The target is a PE family protein. The site considered here is a helical surface, rich in alanine, valine and leucine and bordered by charged side chains.

Target sequence: MSAVPQNANDVVLQLSRLSRELDERTKDLNEADVAAVNAREAAKLAEAQEFLKAEGSVDARKCKAIVATPELRLAAEVAEAGVRGLQRTIRTLQTRIDVGRTYGATIRSEAALAGSGVHGA

Starting nanobody (VHH) sequence: DVQLVESGGGLVQPGGSLRLSCAASGFTSSSAYMGWFRQAPGKEREFIGTILLRSGDIWYAVSEKGRFTISRDNSKNTLYLQMNSLRPEDTAVYYCARISFGRGVPPEIYWGQGTLVTVSS

Predicted structure:
Amino acid sequence: MSAVPQNANDVVLQLSRLSRELDERTKDLNEADVAAVNAREAAKLAEAQEFLKAEGSVDARKCKAIVATPELRLAAEVAEAGVRGLQRTIRTLQTRIDVGRTYGATIRSEAALAGSGVHGA
Amino acid sequence: DVQLVESGGGLVQPGGSLRLSCAASGFTSSSAYMGWFRQAPGKEREFIGTILLRSGDIWYAVSEKGRFTISRDNSKNTLYLQMNSLRPEDTAVYYCARISFGRGVPPEIYWGQGTLVTVSS
């Protein structure tokens, strides 16, 4: 049953690769999170500045401020979508690592049984 | 010297398919999103979907119904939008955009020139 030890080594290499990818995506999430915070704060500031300049009722001034800041609001929406997407990617990587650890344990258990010298009595 | 060039727009019959391309050049950082947007006559620009350049992860707008697919060339310099089952309401100017999230506040958006897609019977 020589294939079982080779499969265990292949699983270890795959888990190492997935772990490195998880580390890189976590760094990406940190950058994306900062970008989303900055984009949202820039949109809030711009909207507030336009509200202060606008005339009319409170509701009219709110509408004017929103209409005046479309690009910053759009950038914030995209950045926030990126954070949610990276969170999903990270969860998928964690699941793949968990599945790989289970498969590795199964392979090692089967290898230990094959090497035990059990005989039918 | 940064540039985004869309192509592939044109006239297509309802139910048809079209693939748009966005060639990017002059960008030196991968800390950005790229995405597809559209603007129908008399409407605001609408988000379709985006890709995080560093990871290649793709996300679509919540309203996207699965008829559009974003992909990227092996060289990573060209972004595609595959549009299937086209309907007259898909008639719009389609834009490619790159949204940087490095150290800038607010985030900077670079727009392409747009490519017109007309869906008519």

All structures and changes in binding described here were predicted by computation, and none was measured. Residues are numbered sequentially along each chain, without an antibody numbering scheme.

In the starting design, which served as the first lead, CDR2 reached target Arg25, Asp28, Glu31 and the stretch from Gly82 to Thr89. CDR3 lay across target Ala35, Ala39 and Ala75, while framework aromatics covered target Leu74 and Val78.

## Trial 1

Arg54Lys/Ile109Phe was predicted to bind far better than the start and became the current lead. In CDR2, Lys54 kept the salt bridges to target Asp28 and Glu31. In CDR3, Phe109 retained isoleucine's contacts with target Glu71 and Ala75 and also reached Leu74. The broader ring plausibly covered this patch more fully, although the edits were not tested separately.

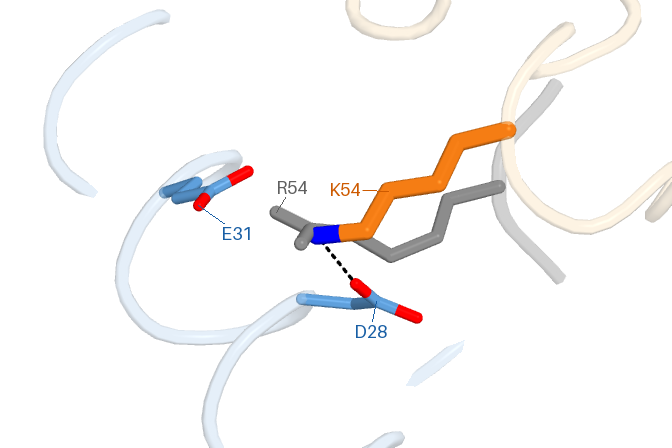
Arg54Lys beside target Asp28 and Glu31, with the old side chain gray, the new one orange and target residues blue. Dashes in these pictures mark polar contacts in a single prediction; the text follows the consensus of the predictions, so the two can differ.

## Trial 2

The calculation strongly disfavored Tyr33Leu/Pro107Leu. In the current lead, Tyr33 of CDR1 touched target Val78, and Pro107 of CDR3 rested against target Ala39, Leu72 and Ala75. The variant could not be placed reliably on the target. Leucine is hydrophobic, but may have replaced neither tyrosine's flat ring nor proline's backbone constraint.

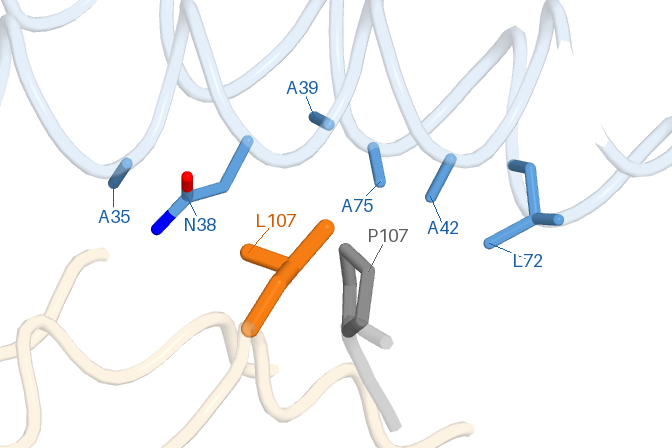
Pro107Leu among target Ala39, Leu72, Ala75 and their neighbors.

## Trial 3

Pro106Leu/Phe109Leu was also expected to bind much worse than the current lead. Binder Pro106 had only grazed target Leu72, whereas Phe109 had covered target Glu71, Leu74 and Ala75. No dependable complex emerged, perhaps because the ring was lost or CDR3 became more flexible.

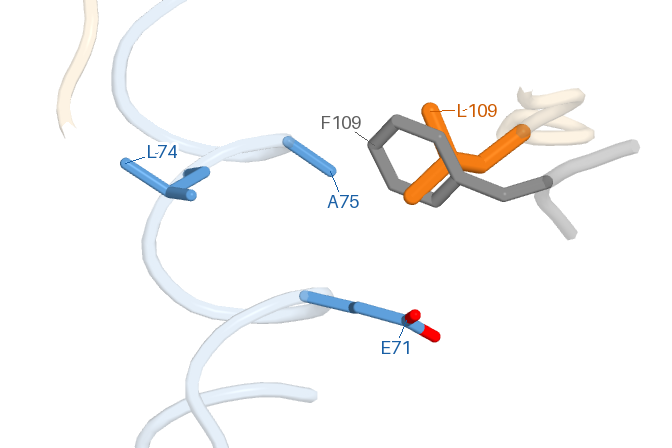
Phe109Leu beside target Glu71, Leu74 and Ala75.

## Trial 4

Trp59His/Phe109His was heavily disfavored by the calculation. Trp59 in CDR2 had lain over target Ala81, Gly82, Gly85 and Leu86, where the glycines leave room for a broad ring. Histidine is smaller and more polar than either residue it replaced, which may explain why the binding arrangement became uncertain.

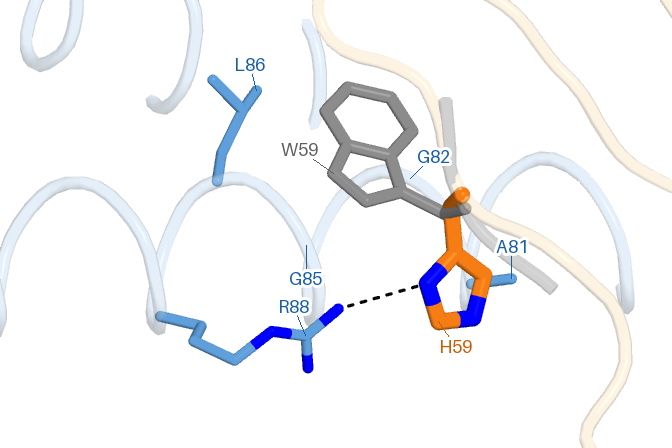
Trp59His near target Ala81, Gly82, Gly85 and Leu86.

## Trial 5

With Ile99Leu/Phe109Ile, predicted binding was far worse. Ile99 in CDR3 had touched target Val78, and the second edit removed the ring that had reached target Leu74. The model gave no trustworthy placement. Both positions stayed hydrophobic, suggesting that shape mattered as well.

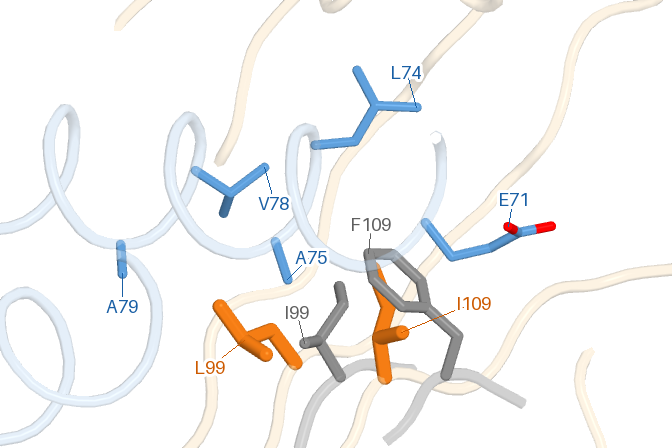
Ile99Leu/Phe109Ile with target Glu71, Leu74, Ala75 and Val78.

## Trial 6

The calculation favored Lys54Arg/Asp57Glu, and both edits joined Phe109 in the current lead. The restored Arg54 paired with target Asp28 and Glu31, as lysine had. Binder Asp57 had only brushed target Arg25 and Leu86, but Glu57 packed against target Arg25 and Thr89 and hydrogen-bonded to the latter. Its extra methylene may have supplied useful reach, though arginine could also have contributed.

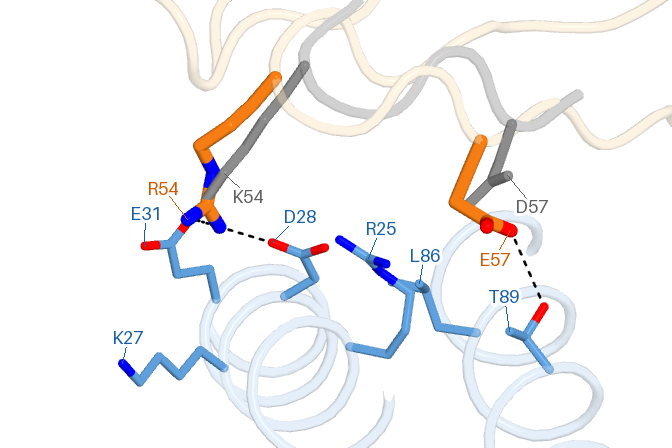
Lys54Arg/Asp57Glu with target Arg25, Asp28, Glu31 and Thr89.

## Trial 7

Pro106Val/Pro107Phe was predicted to bind much worse than the new lead. In CDR3, Val106 made no lasting contact where proline had skimmed target Leu72. Phe107 kept target Ala75 but lost Ala39, despite its greater size. The adjacent prolines may have held the loop in a shape suited to this surface.

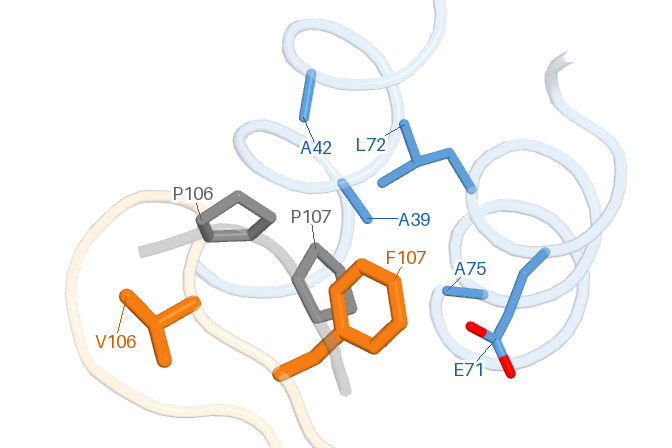
Pro106Val/Pro107Phe near target Ala39, Leu72 and Ala75.

## Trial 8

Arg54Asn/Phe109Leu was strongly disfavored by the calculation, and its contacts could not be assigned with confidence. Short, neutral asparagine cannot reproduce salt bridges to target Asp28 and Glu31, while leucine offers less surface than phenylalanine to target Leu74 and Ala75. Either loss could have mattered.

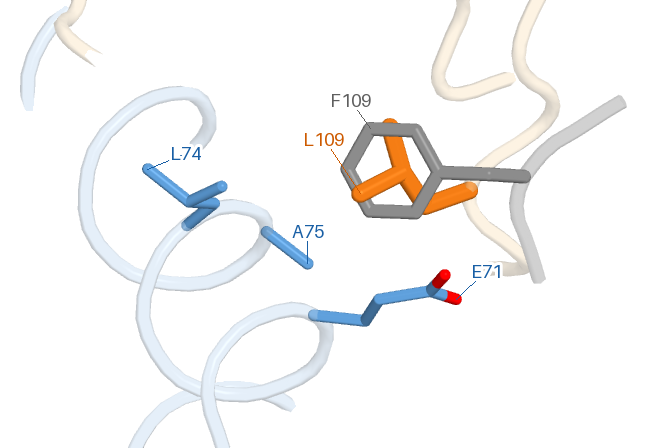
Phe109Leu with target Glu71, Leu74 and Ala75.

## Trial 9

Modelled binding was far worse for Glu57Met/Phe109Gln, which had no reliable bound structure. Methionine is poorly suited to replace the hydrogen bond from binder Glu57 to target Thr89. Glutamine put a polar amide where a ring had covered target Leu74, probably a poor exchange.

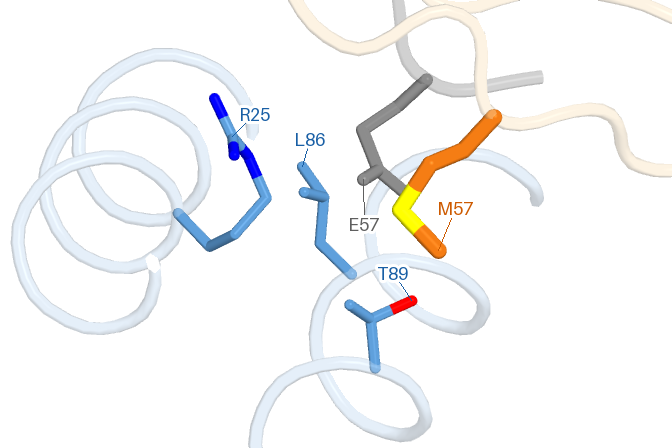
Glu57Met beside target Arg25, Leu86 and Thr89.

## Trial 10

The calculation sharply disfavored Phe101Gly/Phe109Arg. Phe101 in CDR3 had spanned target Ala35, Ala39, Ala75 and Ala79, whose small side chains let a ring approach closely. Removing it while adding a charge at binder position 109 probably stripped away much of the loop's hydrophobic packing, and no credible complex resulted.

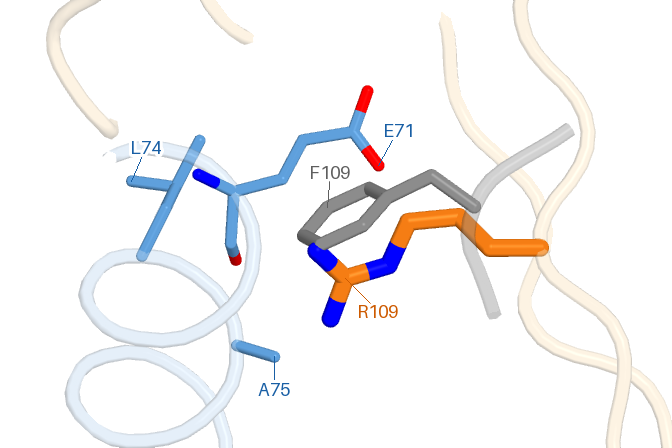
Phe109Arg, laid onto the earlier design's pose, with target Glu71, Leu74 and Ala75.

## Trial 11

Arg54Leu/Phe109Asn was expected to bind far worse than the current lead. Leucine removed the positive charge facing target Asp28 and Glu31, and asparagine replaced the ring over target Leu74 with a small polar group. Both appeared chemically mismatched, although the variant's position was too uncertain to show new contacts.

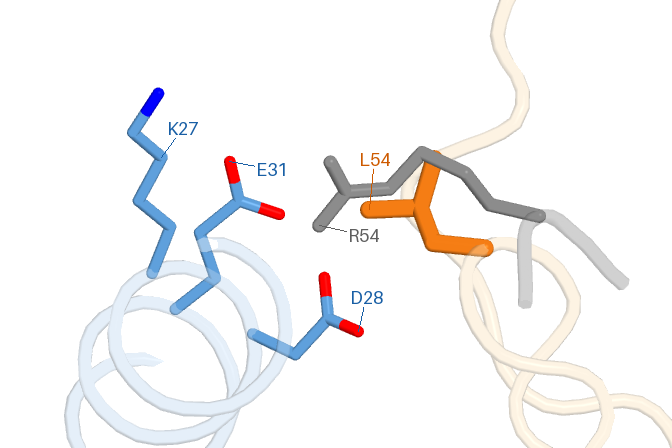
Arg54Leu beside target Lys27, Asp28 and Glu31.

## Trial 12

Thr50Tyr/Glu57Gln likewise fared much worse in the calculation and gave no convincing placement. In CDR2, Thr50 had sat against target Val78, where tyrosine may have been too bulky. Gln57 retained hydrogen-bonding capacity but gave up the negative charge near target Arg25.

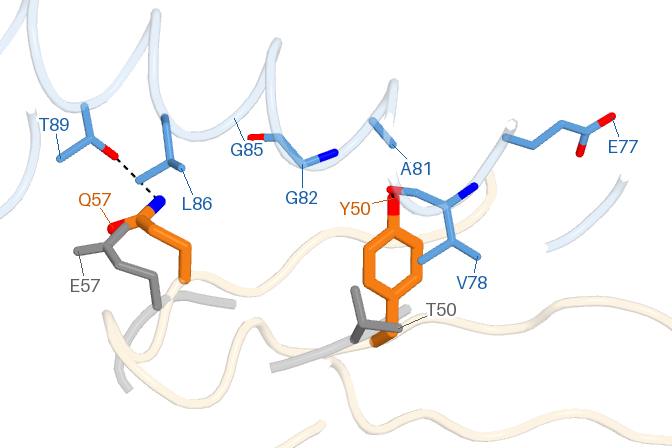
Thr50Tyr/Glu57Gln with target Val78, Ala81, Leu86 and Thr89.

## Trial 13

Ser31Asn/Phe109Ile was predicted to bind far worse. In CDR1, Asn31 only brushed target Glu31, where serine had made no steady contact. Binder Ile109 kept target Glu71 but lost Leu74 and Ala75. Because position 31 was peripheral, the missing ring was the likelier cause, though it was not isolated.

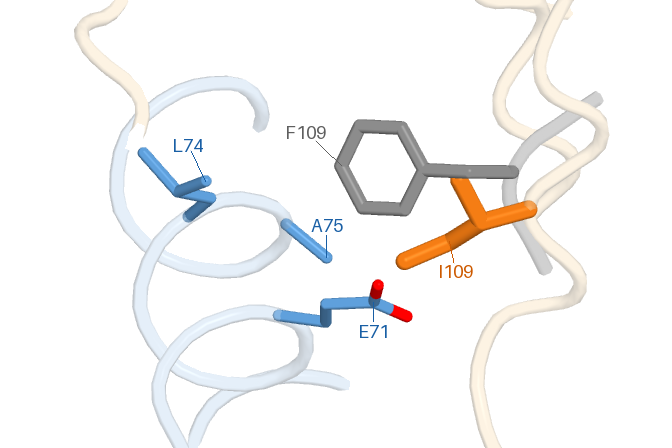
Phe109Ile beside target Glu71, Leu74 and Ala75.

## Trial 14

Glu57Tyr/Gly102Ala was predicted to bind better and became the current lead. Binder Tyr57 kept glutamate's contacts with target Arg25 and Thr89, including the Thr89 hydrogen bond. It also packed against target Gly85 and Leu86 and hydrogen-bonded to their backbone. Nearby, binder Arg54 gained a salt bridge to target Glu24, and binder Ser55 a hydrogen bond to target Asp28.

Fuller coverage by CDR2 was a plausible explanation. Neither glycine nor alanine at binder position 102 made steady contact, but alanine might have helped by stiffening CDR3.

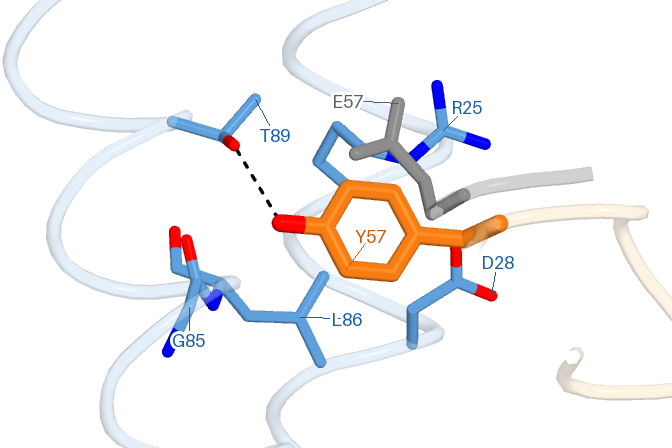
Glu57Tyr with target Arg25, Gly85, Leu86 and Thr89.

## Trial 15

Against this lead, the calculation disfavored Ser55Lys/Phe101Ile. Binder Lys55 replaced serine's hydrogen bond to target Asp28 with a salt bridge, but brought its positive charge close to target Arg25. Binder Ile101 kept target Ala35 while losing Ala39 and Ala79. Repulsion, reduced packing or both may have outweighed the new ion pair.

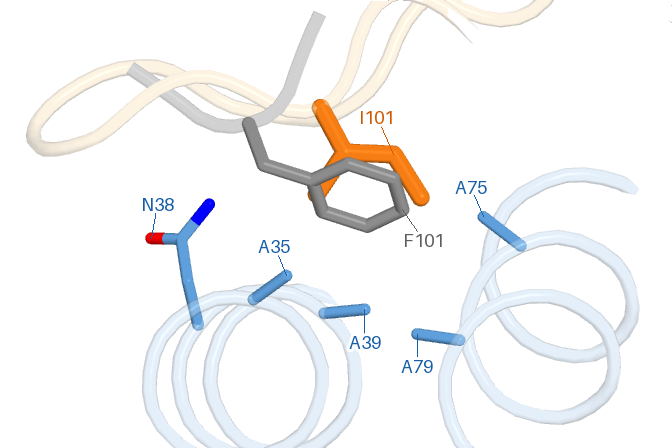
Phe101Ile near target Ala35, Ala39 and Ala79.

## Trial 16

Trp59Pro/Phe101Tyr was expected to bind worse. Binder Pro59 touched target Gly82 and Leu86, but lacked tryptophan's contact with target Ala81 and its hydrogen bond to the Val78 backbone. Binder Tyr101 preserved phenylalanine's contacts and added packing and a backbone hydrogen bond at target Ala75. This pointed to position 59 as the source of the loss, although burying the new hydroxyl could also have carried a cost.

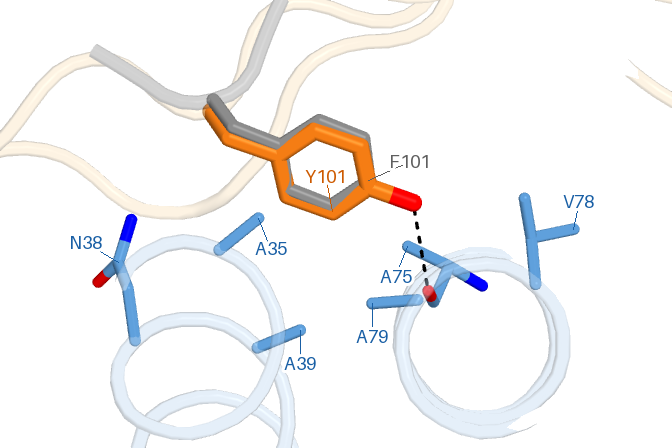
Phe101Tyr among target Ala35, Ala39, Ala75 and Ala79.

## Trial 17

Tyr33Phe/Ser55Arg left predicted binding about the same and was not carried forward. Binder Phe33 settled against target Ala35, Val78 and Ala79, which tyrosine had only skimmed. Binder Arg55 traded serine's hydrogen bond for salt bridges to target Glu24, Asp28 and Glu31, while neighboring Arg54 lost its bridges to Glu24 and Asp28. The arginines appeared to compete for the same partners.

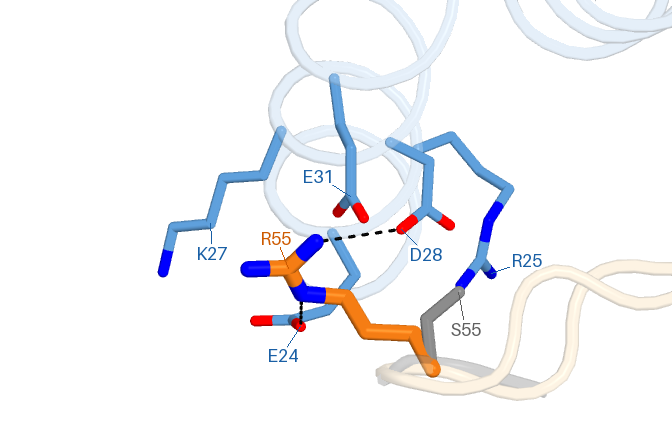
Ser55Arg beside target Glu24, Lys27, Asp28 and Glu31.

## Trial 18

The calculation was essentially indifferent to Tyr57Phe/Arg103Ser, so the current lead was retained. Binder Phe57 lost tyrosine's hydrogen bonds but still covered target Arg25, Gly85, Leu86 and Thr89. In CDR3, Arg103 had scarcely reached target Val34, and serine made no persistent contact. Unless the edits offset each other, the ring at position 57 mattered more than its hydroxyl.

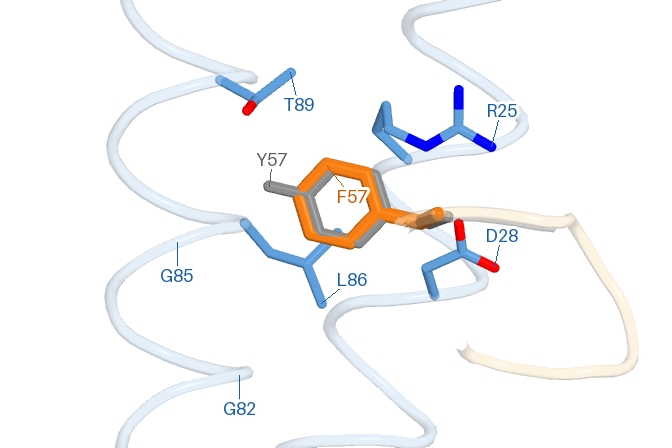
Tyr57Phe with target Arg25, Gly85, Leu86 and Thr89.

## The final design

The best design overall came from trial 14 and was predicted to bind far better than the start. It carried Asp57Tyr/Gly102Ala/Ile109Phe, with position 54 back at its original arginine.

Final nanobody sequence: DVQLVESGGGLVQPGGSLRLSCAASGFTSSSAYMGWFRQAPGKEREFIGTILLRSGYIWYAVSEKGRFTISRDNSKNTLYLQMNSLRPEDTAVYYCARISFARGVPPEFYWGQGTLVTVSS

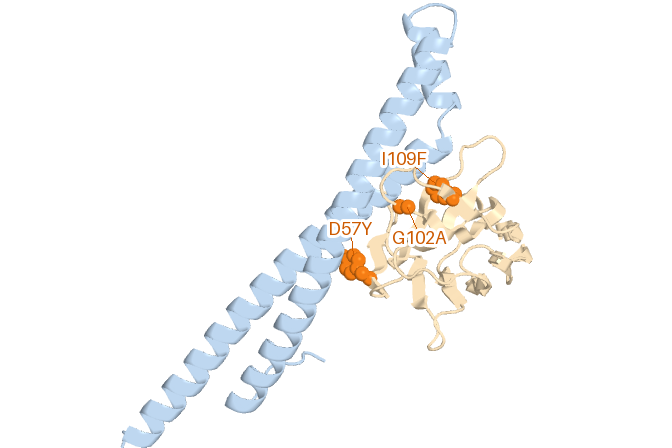
The final complex, with the target pale blue, the binder pale orange and side chains that differ from the start as orange spheres.

For this target, the predictions favored aromatic rings laid over small or hydrophobic helical residues. Binder Phe109 covered target Leu74 and Ala75, Phe101 the target's alanine patch, Trp59 target Ala81 and Gly82, and Tyr57 target Gly85 and Leu86. Phenylalanine also appeared acceptable at position 57. Binder Phe37, Phe47, Thr50 and Ile99 surrounded target Val78, with the binder's Trp111 against target Leu74. At the polar border, the calculation favored a positive side chain at binder position 54, facing target Asp28 and Glu31.

The predictions argued against replacing the binder's rings at 59, 101 and 109 with smaller or nonaromatic side chains, removing the charge at 54, adding bulk at 50 or replacing the prolines at 106 and 107. Extra positive charge at 55 brought no evident gain. Because every trial paired two edits, these preferences for individual positions remain inferences.